Interviewer: The target is a phage tail assembly protein from Brevundimonas.

Target sequence: MSDTELQSGDDEAPAFERGVDDNGRAWVKVPLQRPLQRADNKYDHVIVRAPLGSDYQGTSLSAIHQADYNALCVVIPRITEPVIHKQDLQRMPSDDLAMISGEVVAFLYTRAQRRQLGLTE

Starting antibody Fv: VH: QVQLVQSGAEVKKPGASVKVSCKASGYTFTDYLIGWFRQAPGQGLEWIGDILRLLDIENYNEIFKGKATMTADTSTNTAYMELSSLRSEDTAVYYCSRHWFFRPPDYWGQGTLVTVSS VL: DIQMTQRPDSLSASVGDRVTMSCKSSQSLYSSFLRVYLLTWYQQKPGQPPKLLIYWASRRASGVPDRFSGSGSGTDFTFTISSLQPEDIATYYCQNYNIISITFGQGTKVEIK

Folding the sequences together gives this model.
Amino acid sequence: MSDTELQSGDDEAPAFERGVDDNGRAWVKVPLQRPLQRADNKYDHVIVRAPLGSDYQGTSLSAIHQADYNALCVVIPRITEPVIHKQDLQRMPSDDLAMISGEVVAFLYTRAQRRQLGLTE
Amino acid sequence: QVQLVQSGAEVKKPGASVKVSCKASGYTFTDYLIGWFRQAPGQGLEWIGDILRLLDIENYNEIFKGKATMTADTSTNTAYMELSSLRSEDTAVYYCSRHWFFRPPDYWGQGTLVTVSS
Amino acid sequence: DIQMTQRPDSLSASVGDRVTMSCKSSQSLYSSFLRVYLLTWYQQKPGQPPKLLIYWASRRASGVPDRFSGSGSGTDFTFTISSLQPEDIATYYCQNYNIISITFGQGTKVEIK
């Protein structure tokens, strides 16, 4: 196999799986460095869905853009599967927090998201 | 292995434009931003902007708005950066890089020298 | 924009010496959500692109030797080479890494006596 499969540098990051569900809502599958434990299940990934306008209620787009603690703690539980609760975020490694919050911020920049929220350039 | 290969050096006259390419391989091109930077001779690095076409993301440093235009072709895994109305102050090595939000550039292209002289 | 100031502009040291340099930002680089400082250190050798050494102030990138380390908090950051090697001749840059705005220090040039 190629040198890339023999760990040639930064950890082998799996490709993120992305898609659109039957309702036209974008999603991304985010691998976790530390699996999320739920009762009978252990999740090594989480699905992050494009926020709907109502998912931002109680916070601001500017705050999410800046990775504000309170704003992300409000939005992330609303758009993740399995649900990532605030208490999960409090114990989550910084690597996982960065990946999840990066995808949330990326949705703010997408043209489809801006159209859905009534934002135009 | 992640690799970013840029187009060759360019010599331009003031007022012309230049288009630099950056071909990515060894990773899923659409999973990361491509960032553009420049470094004038003997100077530090300056961020121009970043792009991810799949998600329709383009961010420009304010001082390069109207000056730089970034595009990308996902079928060839190639990003492009065009500078218009070149001046001698635009003489620099131009770099592309791969990064993500909150994760700094981890792989860089080899650089493209653009020389602007009359 | 966040301004980044490096000290010294240049230094000269012997092989085996401990080398330190500083980077000061005009405002805090702390992310309370990520619980890290968004500060990066690069090495750049003549004619080469920058090479990532340290991110989030103190995390070594994969494959980076143990002699390279970063520390600091708030607005004041330090990069250390614990035992200078001949191949460490380079200019070292600090970088504020914000999602919208990216700024670099002016660099610290390291030479061998």
């Amino acid at each position: 196999m190629s040198d890339t499969e023999l760990q040639s540098g930064d950890d082998e990051a799996p490709a993120f799986e992305r898609g659109v569900d039957d309702n036209g809502r974008a999603w991304v599958k985010v691998p976790l460095q530390r699996p999320l434990q739920r009762a009978d299940n252990k999740y090594d990934h989480v699905i992050v869905r494009a926020p709907l306008g109502s998912d931002y209620q109680g916070t601001s787009l500017s705050a999410i853009h800046q990775a504000d603690y309170n704003a992300l703690c409000v939005v992330i539980p609303r758009i993740t599967e399995p649900v990532i609760h605030k208490q999960d975020l409090q114990r989550m490694p910084s690597d996982d927090l960065a990946m999840i919050s990066g995808e949330v911020v990326a949705f703010l920049y997408t043209r489809a998201q801006r159209r859905q929220l009534g934002l135009t350039e | 292995q992640v690799q970013l290969v840029q187009s060759g050096a360019e010599v331009k006259k003031p007022g012309a434009s230049v288009k630099v390419s950056c071909k990515a391989s060894g990773y899923t091109f659409t999973d990361y931003l491509i960032g553009w930077f420049r470094q004038a001779p003997g100077q530090g690095l300056e961020w121009i902007g970043d792009i991810l076409r799949l998600l329709d993301i383009e961010n420009y440093n304010e001082i390069f708005k109207g000056k730089a235009t970034m595009t990308a072709d996902t079928s060839t895994n190639t990003a492009y950066m065009e500078l218009s109305s070149l001046r001698s102050e635009d003489t620099a090595v131009y770099y592309c890089s791969r990064h993500w939000f909150f994760r700094p550039p981890d792989y860089w292209g080899q650089g493209t020298l653009v020389t602007v002289s009359s | 924009d966040i301004q980044m100031t490096q000290r010294p502009d240049s230094l000269s040291a012997s092989v085996g010496d401990r080398v330190t340099m500083s980077c000061k930002s005009s405002q805090s680089l702390y992310s309370s959500f990520l619980r890290v400082y968004l500060l990066t250190w690069y090495q750049q050798k003549p004619g080469q692109p920058p090479k990532l050494l340290i991110y989030w102030a103190s995390r070594r990138a994969s494959g980076v030797p143990d002699r390279f380390s970063g520390s600091g908090s708030g607005t004041d950051f330090t990069f250390t080479i614990s035992s200078l090697q001949p191949e460490d001749i380079a200019t070292y840059y600090c970088q504020n890494y914000n999602i919208i705005s990216i700024t670099f220090g002016q660099g610290t040039k390291v030479e061998i006596k």

Designer: All structures and binding outcomes here are computed, and none are measured.

Interviewer: Binder residues carry HC or LC for the heavy or light chain, each numbered sequentially, and the rest are the target's. What happens with HC p.Phe102Gln / LC p.Phe33Leu?

Designer: It ranks lower than the start, which remains the baseline. In CDR-L1, LC Phe33 fills a largely hydrophobic pocket of Tyr69, Leu72, Ile76, Leu89, Leu97 and Ser101, while leucine reaches only Tyr69 and Leu72. In CDR-H3, HC Gln102 hydrogen-bonds to Ser101 but gives up the ring's contacts with Ala67 and Val105. The binder also moves. Lost nonpolar contact probably hurts, though either mutation could be responsible.

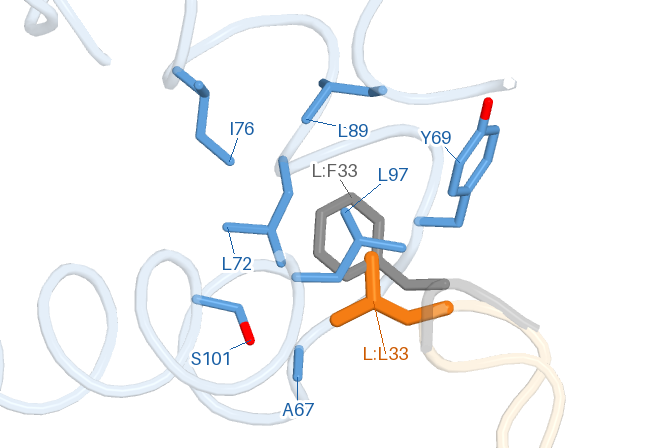
LC p.Phe33Leu near Tyr69, Leu72 and Leu97, with the old side chain gray, the new one orange and target residues blue. In every panel, a dashed line is a polar contact in that particular model; the text counts only contacts that most of the models share.

Interviewer: What about HC p.Trp100Tyr?

Designer: That ranks higher and becomes the baseline. In CDR-H3, the tryptophan lies against Glu103 and Ala106. Tyrosine leaves Ala106, meets Phe16, Met99 and Gly102, and hydrogen-bonds to both the side chain and backbone of Glu103. A smaller ring with a hydroxyl seems to suit this partly greasy, partly polar patch.

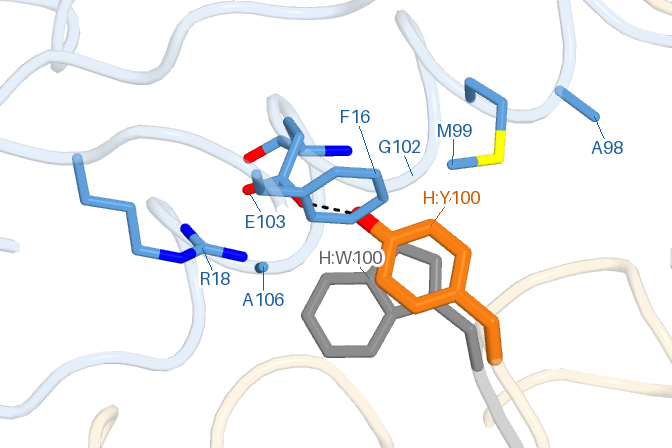
HC p.Trp100Tyr with Phe16, Met99, Gly102 and Glu103.

Interviewer: And LC p.Arg59Tyr/p.Ile99Arg?

Designer: The pair makes a poorer predicted binder. LC Arg59 in CDR-L2 forms a salt bridge with Asp95, whereas tyrosine finds no lasting partner. In CDR-L3, LC Arg99 keeps the isoleucine's contact with Tyr109 but loses Val105. Removing a charge pair and putting a charge beside a nonpolar surface are both plausible costs.

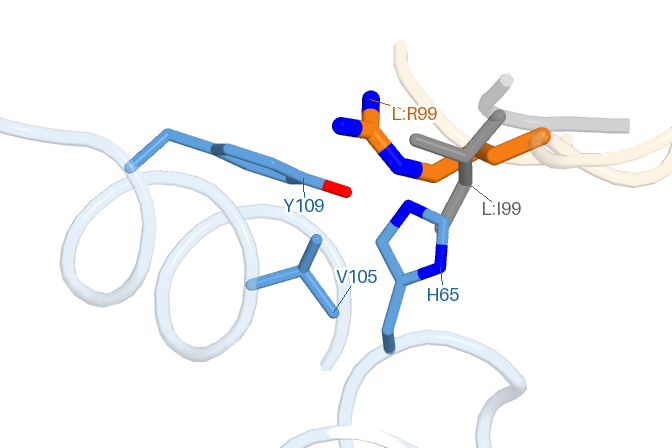
LC p.Ile99Arg with His65, Val105 and Tyr109.

Interviewer: How does LC p.Phe33Tyr fare?

Designer: It ranks far lower. The ring keeps most of its neighbours, losing Leu89, and gains a hydrogen bond to the Leu97 backbone. So small a change in contacts hardly explains the drop. My inference is that burying a hydroxyl in this pocket costs more than the bond repays.

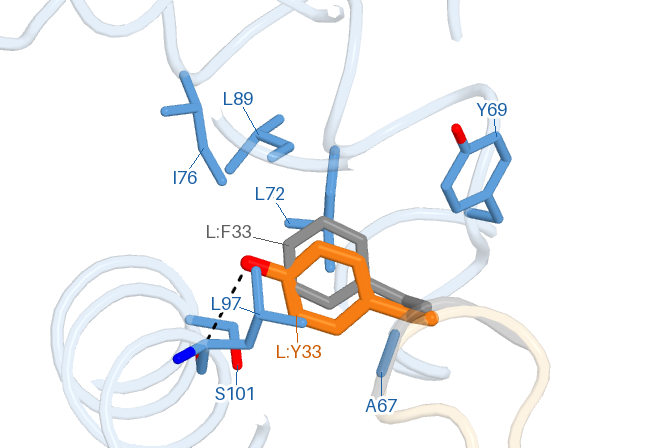
LC p.Phe33Tyr among Tyr69, Leu72, Ile76, Leu89 and Leu97.

Interviewer: What comes of HC p.Thr28Asn/p.Asp56Gly?

Designer: The ranking is about level, so the baseline stays. HC Asn28 in CDR-H1 rests against Ala15, which threonine only grazes. HC Gly56 in CDR-H2 gives up the aspartate's salt bridge to Arg111, and nearby contacts with Ala106 and Thr110 go too. That bridge may be worth little, unless the other mutation offsets its loss.

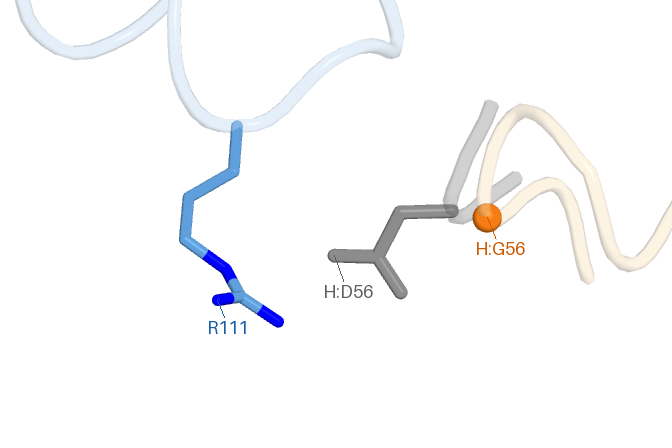
HC p.Asp56Gly beside Arg111.

Interviewer: And HC p.Asp56Asn/p.Tyr100Ser?

Designer: This is a much poorer predicted binder. Neither new residue holds onto the target, so the Arg111 bridge and the tyrosine's whole network vanish. The binder settles differently, bringing HC Arg53 near Glu103 but also near the like-charged Arg18. Since the previous step tolerates losing the bridge, I suspect the missing ring matters more.

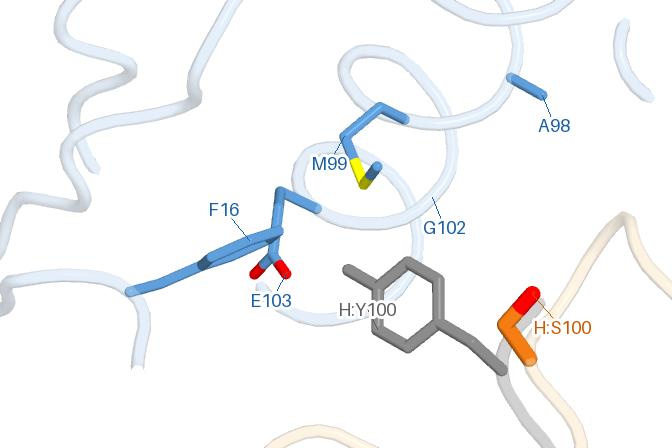
HC p.Tyr100Ser with Phe16, Met99, Gly102 and Glu103.

Interviewer: What does HC p.Tyr100Ile / LC p.Leu34Asp do?

Designer: It falls far below the baseline. The prediction cannot place the binder reliably, so there are no new contacts to read. Isoleucine lacks the ring and hydroxyl used around Glu103, and aspartate puts a charge where LC Leu34 in CDR-L1 lies against Leu97 and Ala98. Either could be damaging.

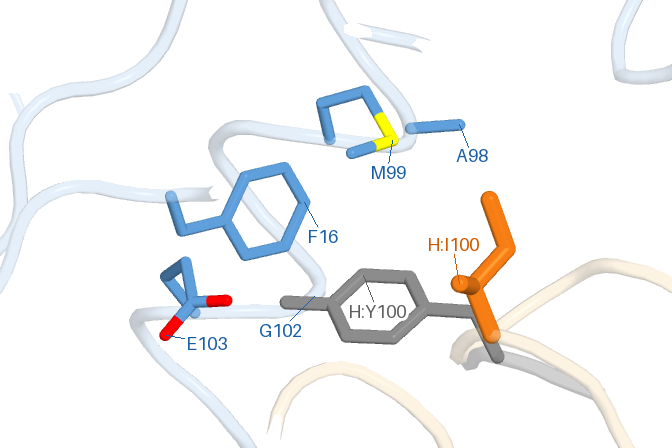
HC p.Tyr100Ile, overlaid on the earlier design's pose, with Phe16, Met99 and Glu103.

Interviewer: What about LC p.Phe33Val/p.Ile99Gly?

Designer: These rank far lower, again without a trustworthy binding arrangement. Valine is presumably too short to fill the pocket around Leu72 and Ile76, and glycine has no side chain to cover Val105 and Tyr109. Their effects can't be separated.

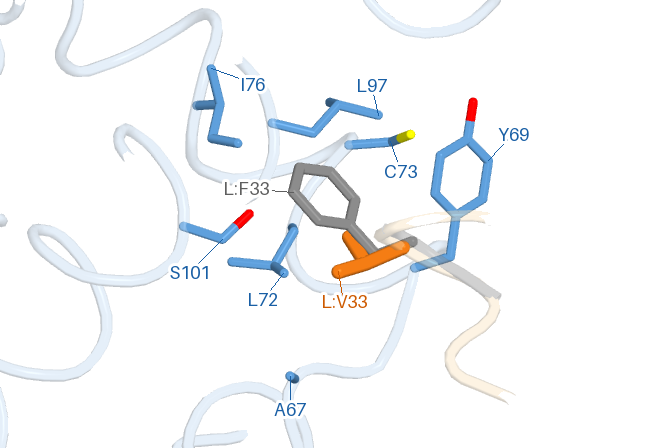
LC p.Phe33Val with Tyr69, Leu72, Ile76 and Leu97.

Interviewer: How does HC p.Leu54Arg/p.Leu55Ile turn out?

Designer: It is a better predicted binder, and both CDR-H2 mutations join the baseline. HC Leu54 only brushes Arg18. The arginine lies along it and forms a salt bridge with Glu103, which may offset having like charges close together. HC Ile55 contacts Ala106 where leucine met Thr110. Meanwhile HC Ile57 loses Ala106, and HC Tyr100 loses its bond to the Glu103 backbone. The credit belongs to the pair.

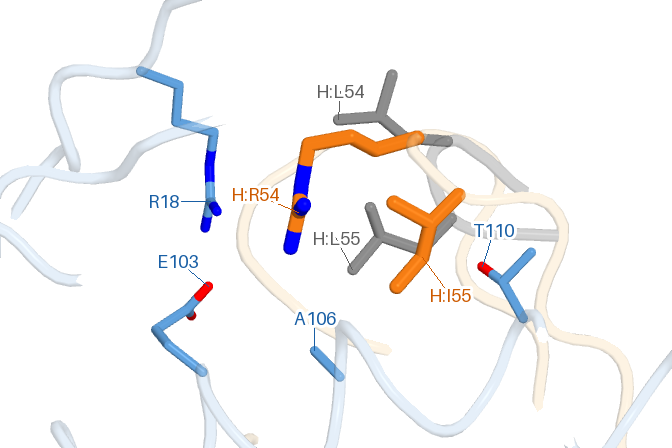
HC p.Leu54Arg/p.Leu55Ile with Arg18, Glu103, Ala106 and Thr110.

Interviewer: And HC p.Tyr100His/p.Phe102Ser?

Designer: That step ranks lower. HC His100 still hydrogen-bonds to Glu103, but loses Phe16 and the bond to the Met99 backbone. HC Ser102 bonds to the Ala98 backbone while abandoning Ala67, Ser101 and Gly102. Polar contacts apparently don't replace the surface the original rings cover.

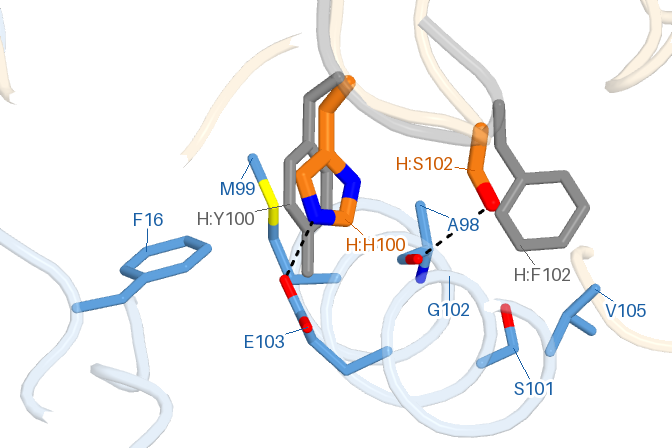
HC p.Tyr100His/p.Phe102Ser with Phe16, Ala98, Met99 and Glu103.

Interviewer: What happens with HC p.Tyr100Trp / LC p.Ile99Val?

Designer: The result is a poorer predicted binder. Tryptophan sits against Gly102 and Ala106, without the tyrosine's Phe16 contact or its bonds to Met99 and Glu103. LC Val99 touches His65 instead of Val105, which HC Phe101 and HC Phe102 pick up. The earlier direct comparison with tyrosine makes tryptophan the likelier cause.

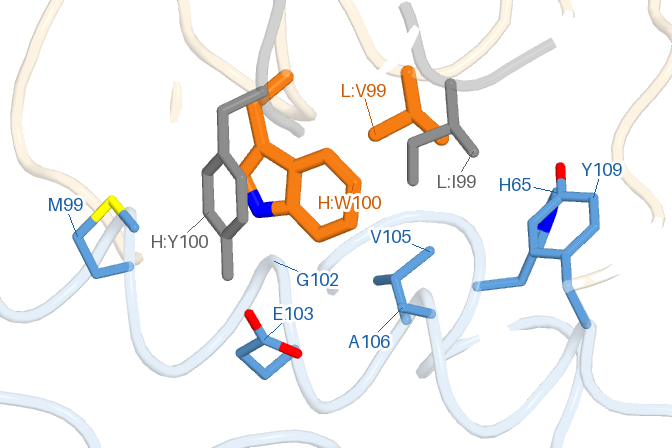
HC p.Tyr100Trp / LC p.Ile99Val with His65, Glu103, Val105 and Ala106.

Interviewer: And HC p.Asp31Gly / LC p.Ile99Val?

Designer: It ranks below the baseline. HC Asp31 in CDR-H1 touches Phe16, hydrogen-bonds to its backbone and forms a salt bridge with Arg18. Glycine merely skims Pro14, and HC Tyr100 also loses Phe16 and its bond to Met99. LC Val99 again trades Val105 for His65. The aspartate may help hold the Phe16 loop in place, but this step doesn't isolate it.

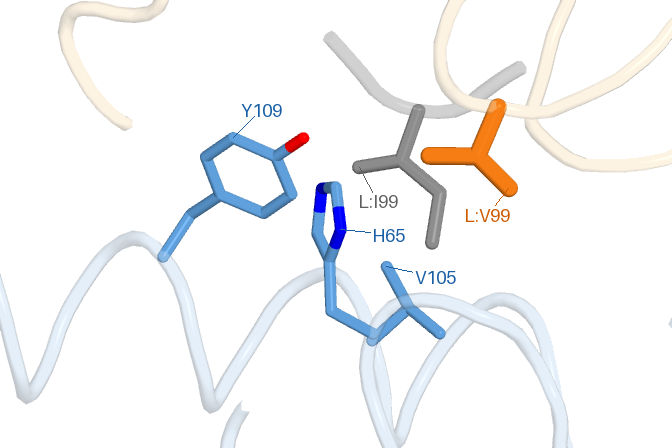
LC p.Ile99Val near His65, Val105 and Tyr109.

Interviewer: What about HC p.Ile57Leu / LC p.Ser31Asn?

Designer: Together they rank higher and are carried forward. HC Leu57 in CDR-H2 lies against Tyr109, as isoleucine does. LC Asn31 in CDR-L1 hydrogen-bonds to the Ala67 backbone, where the shorter serine has no consistent contact. Elsewhere, HC Asn59 bonds to Tyr109, HC Tyr100 regains the Glu103 backbone, and HC Phe101 meets Val105. The fit seems snugger across several loops, though neither mutation can claim that alone.

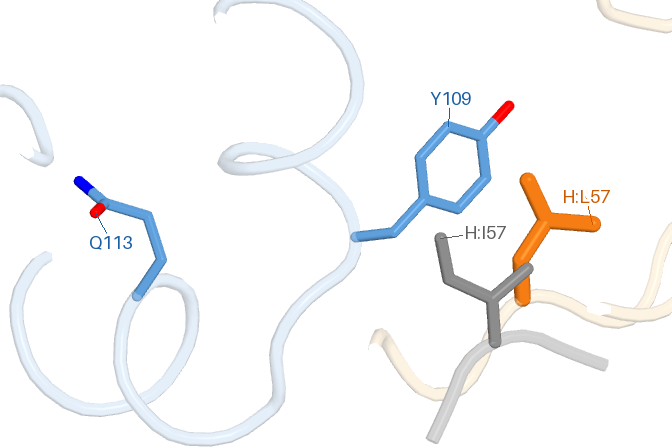
HC p.Ile57Leu with Tyr109 and Gln113.

Interviewer: How about HC p.Asn59Asp?

Designer: Its rank is essentially unchanged, and the asparagine stays. Both side chains hydrogen-bond to Tyr109 from CDR-H2. Either can accept a bond from a tyrosine hydroxyl, and the added charge appears to matter little.

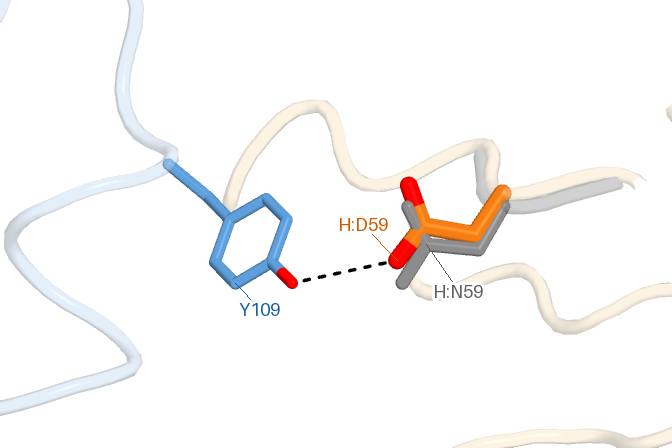
HC p.Asn59Asp beside Tyr109.

Interviewer: And HC p.Tyr107Ala?

Designer: It is a comparable predicted binder, so the baseline holds. Neither residue at this CDR-H3 position keeps contact with the target, which probably explains why the ring is dispensable.

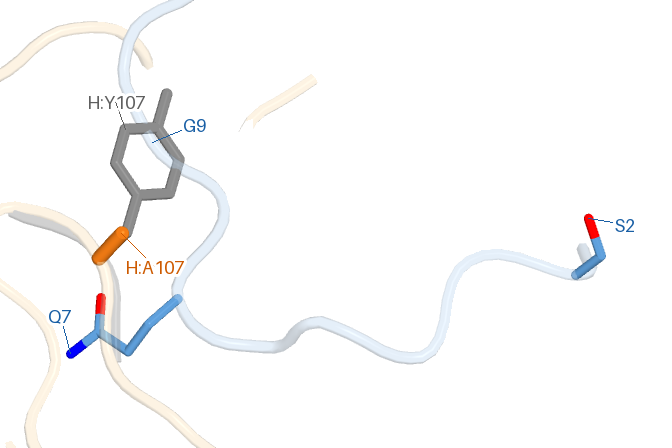
HC p.Tyr107Ala with Ser2, Gln7 and Gly9.

Interviewer: What does HC p.Leu57Ile/p.Tyr100Trp give?

Designer: A poorer predicted binder. HC Ile57 still meets Tyr109, but HC Trp100 touches only Ala106, dropping the tyrosine's contacts with Phe16, Met99, Gly102 and Glu103. The binder repositions, HC Asp31 no longer rests against Phe16, and HC Asn59 loses its bond to Tyr109. This fits the preference for tyrosine, although the isoleucine may contribute.

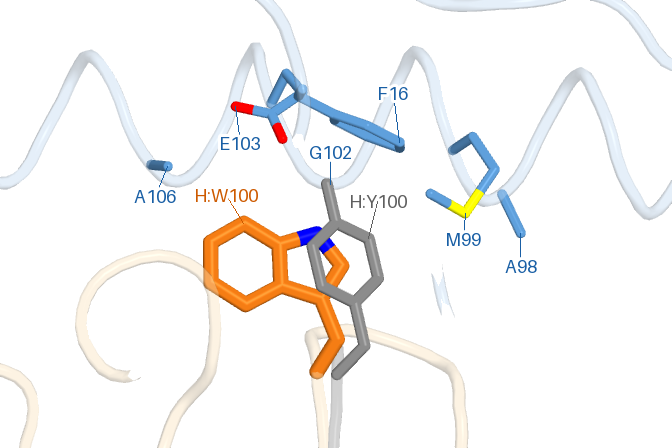
HC p.Tyr100Trp with Phe16, Met99, Glu103 and Ala106.

Interviewer: And LC p.Ile99Val by itself?

Designer: It ranks about even, and the isoleucine is kept. Both residues touch His65 and Val105, so one carbon fewer seems harmless. That suggests the accompanying HC mutations drive the earlier declines involving this valine, though the baseline differs.

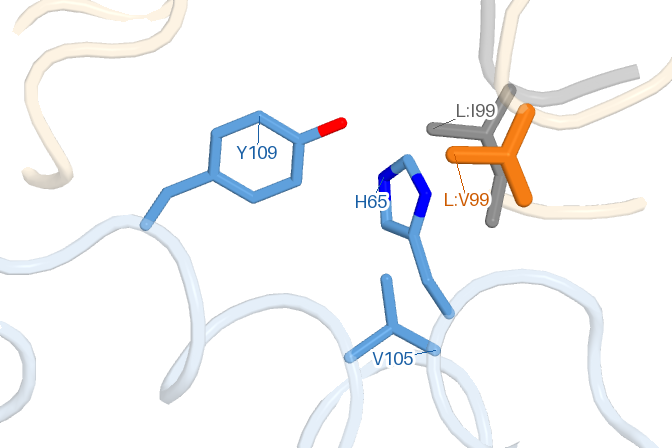
LC p.Ile99Val with His65, Val105 and Tyr109.

Interviewer: Which design comes out best overall?

Designer: The one carrying HC p.Leu54Arg/p.Leu55Ile/p.Ile57Leu/p.Trp100Tyr / LC p.Ser31Asn. It ranks far higher than the start, and its interface is predicted with confidence.

Its sequence is: VH: QVQLVQSGAEVKKPGASVKVSCKASGYTFTDYLIGWFRQAPGQGLEWIGDILRRIDLENYNEIFKGKATMTADTSTNTAYMELSSLRSEDTAVYYCSRHYFFRPPDYWGQGTLVTVSS VL: DIQMTQRPDSLSASVGDRVTMSCKSSQSLYNSFLRVYLLTWYQQKPGQPPKLLIYWASRRASGVPDRFSGSGSGTDFTFTISSLQPEDIATYYCQNYNIISITFGQGTKVEIK

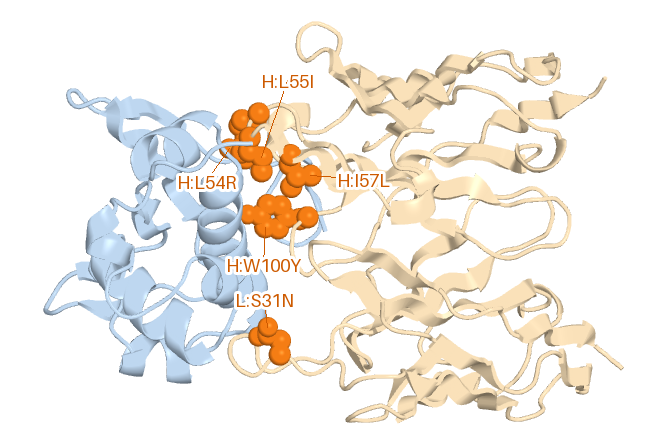
The whole final complex, with the target pale blue, the binder pale orange and side chains that differ from the start as orange spheres.

Interviewer: So what does this target want from a binder?

Designer: The predictions most clearly favor two aromatic anchors. LC Phe33 supplies a nonpolar ring for the pocket around Leu72, Ile76 and Leu97. HC Tyr100 supplies a ring against Phe16 and Met99, plus hydrogen bonding to Glu103. Around them, HC Phe101, HC Phe102, LC Leu34 and LC Trp56 cover the helix from Ser94 to Ala106, while isoleucine or valine at LC 99 meets His65 and Val105.

With less certainty, they favor aliphatic HC Ile55 and HC Leu57 near Tyr109, LC Asn31 reaching the Ala67 backbone, and the charge pairs of HC Asp31 with Arg18 and LC Arg59 with Asp95. HC Arg54 comes with a gain, though the final model lacks its Glu103 bridge. HC 59 accepts asparagine or aspartate, and HC 107 needs no ring.

The predictions argue against a hydroxyl at LC 33 and tryptophan at HC 100. From combined mutations, they also discourage shrinking either anchor, making HC 102 polar, or placing a charge at LC 34 or LC 99. On this target, a new hydrogen bond appears to help only when the nonpolar fit around it is preserved.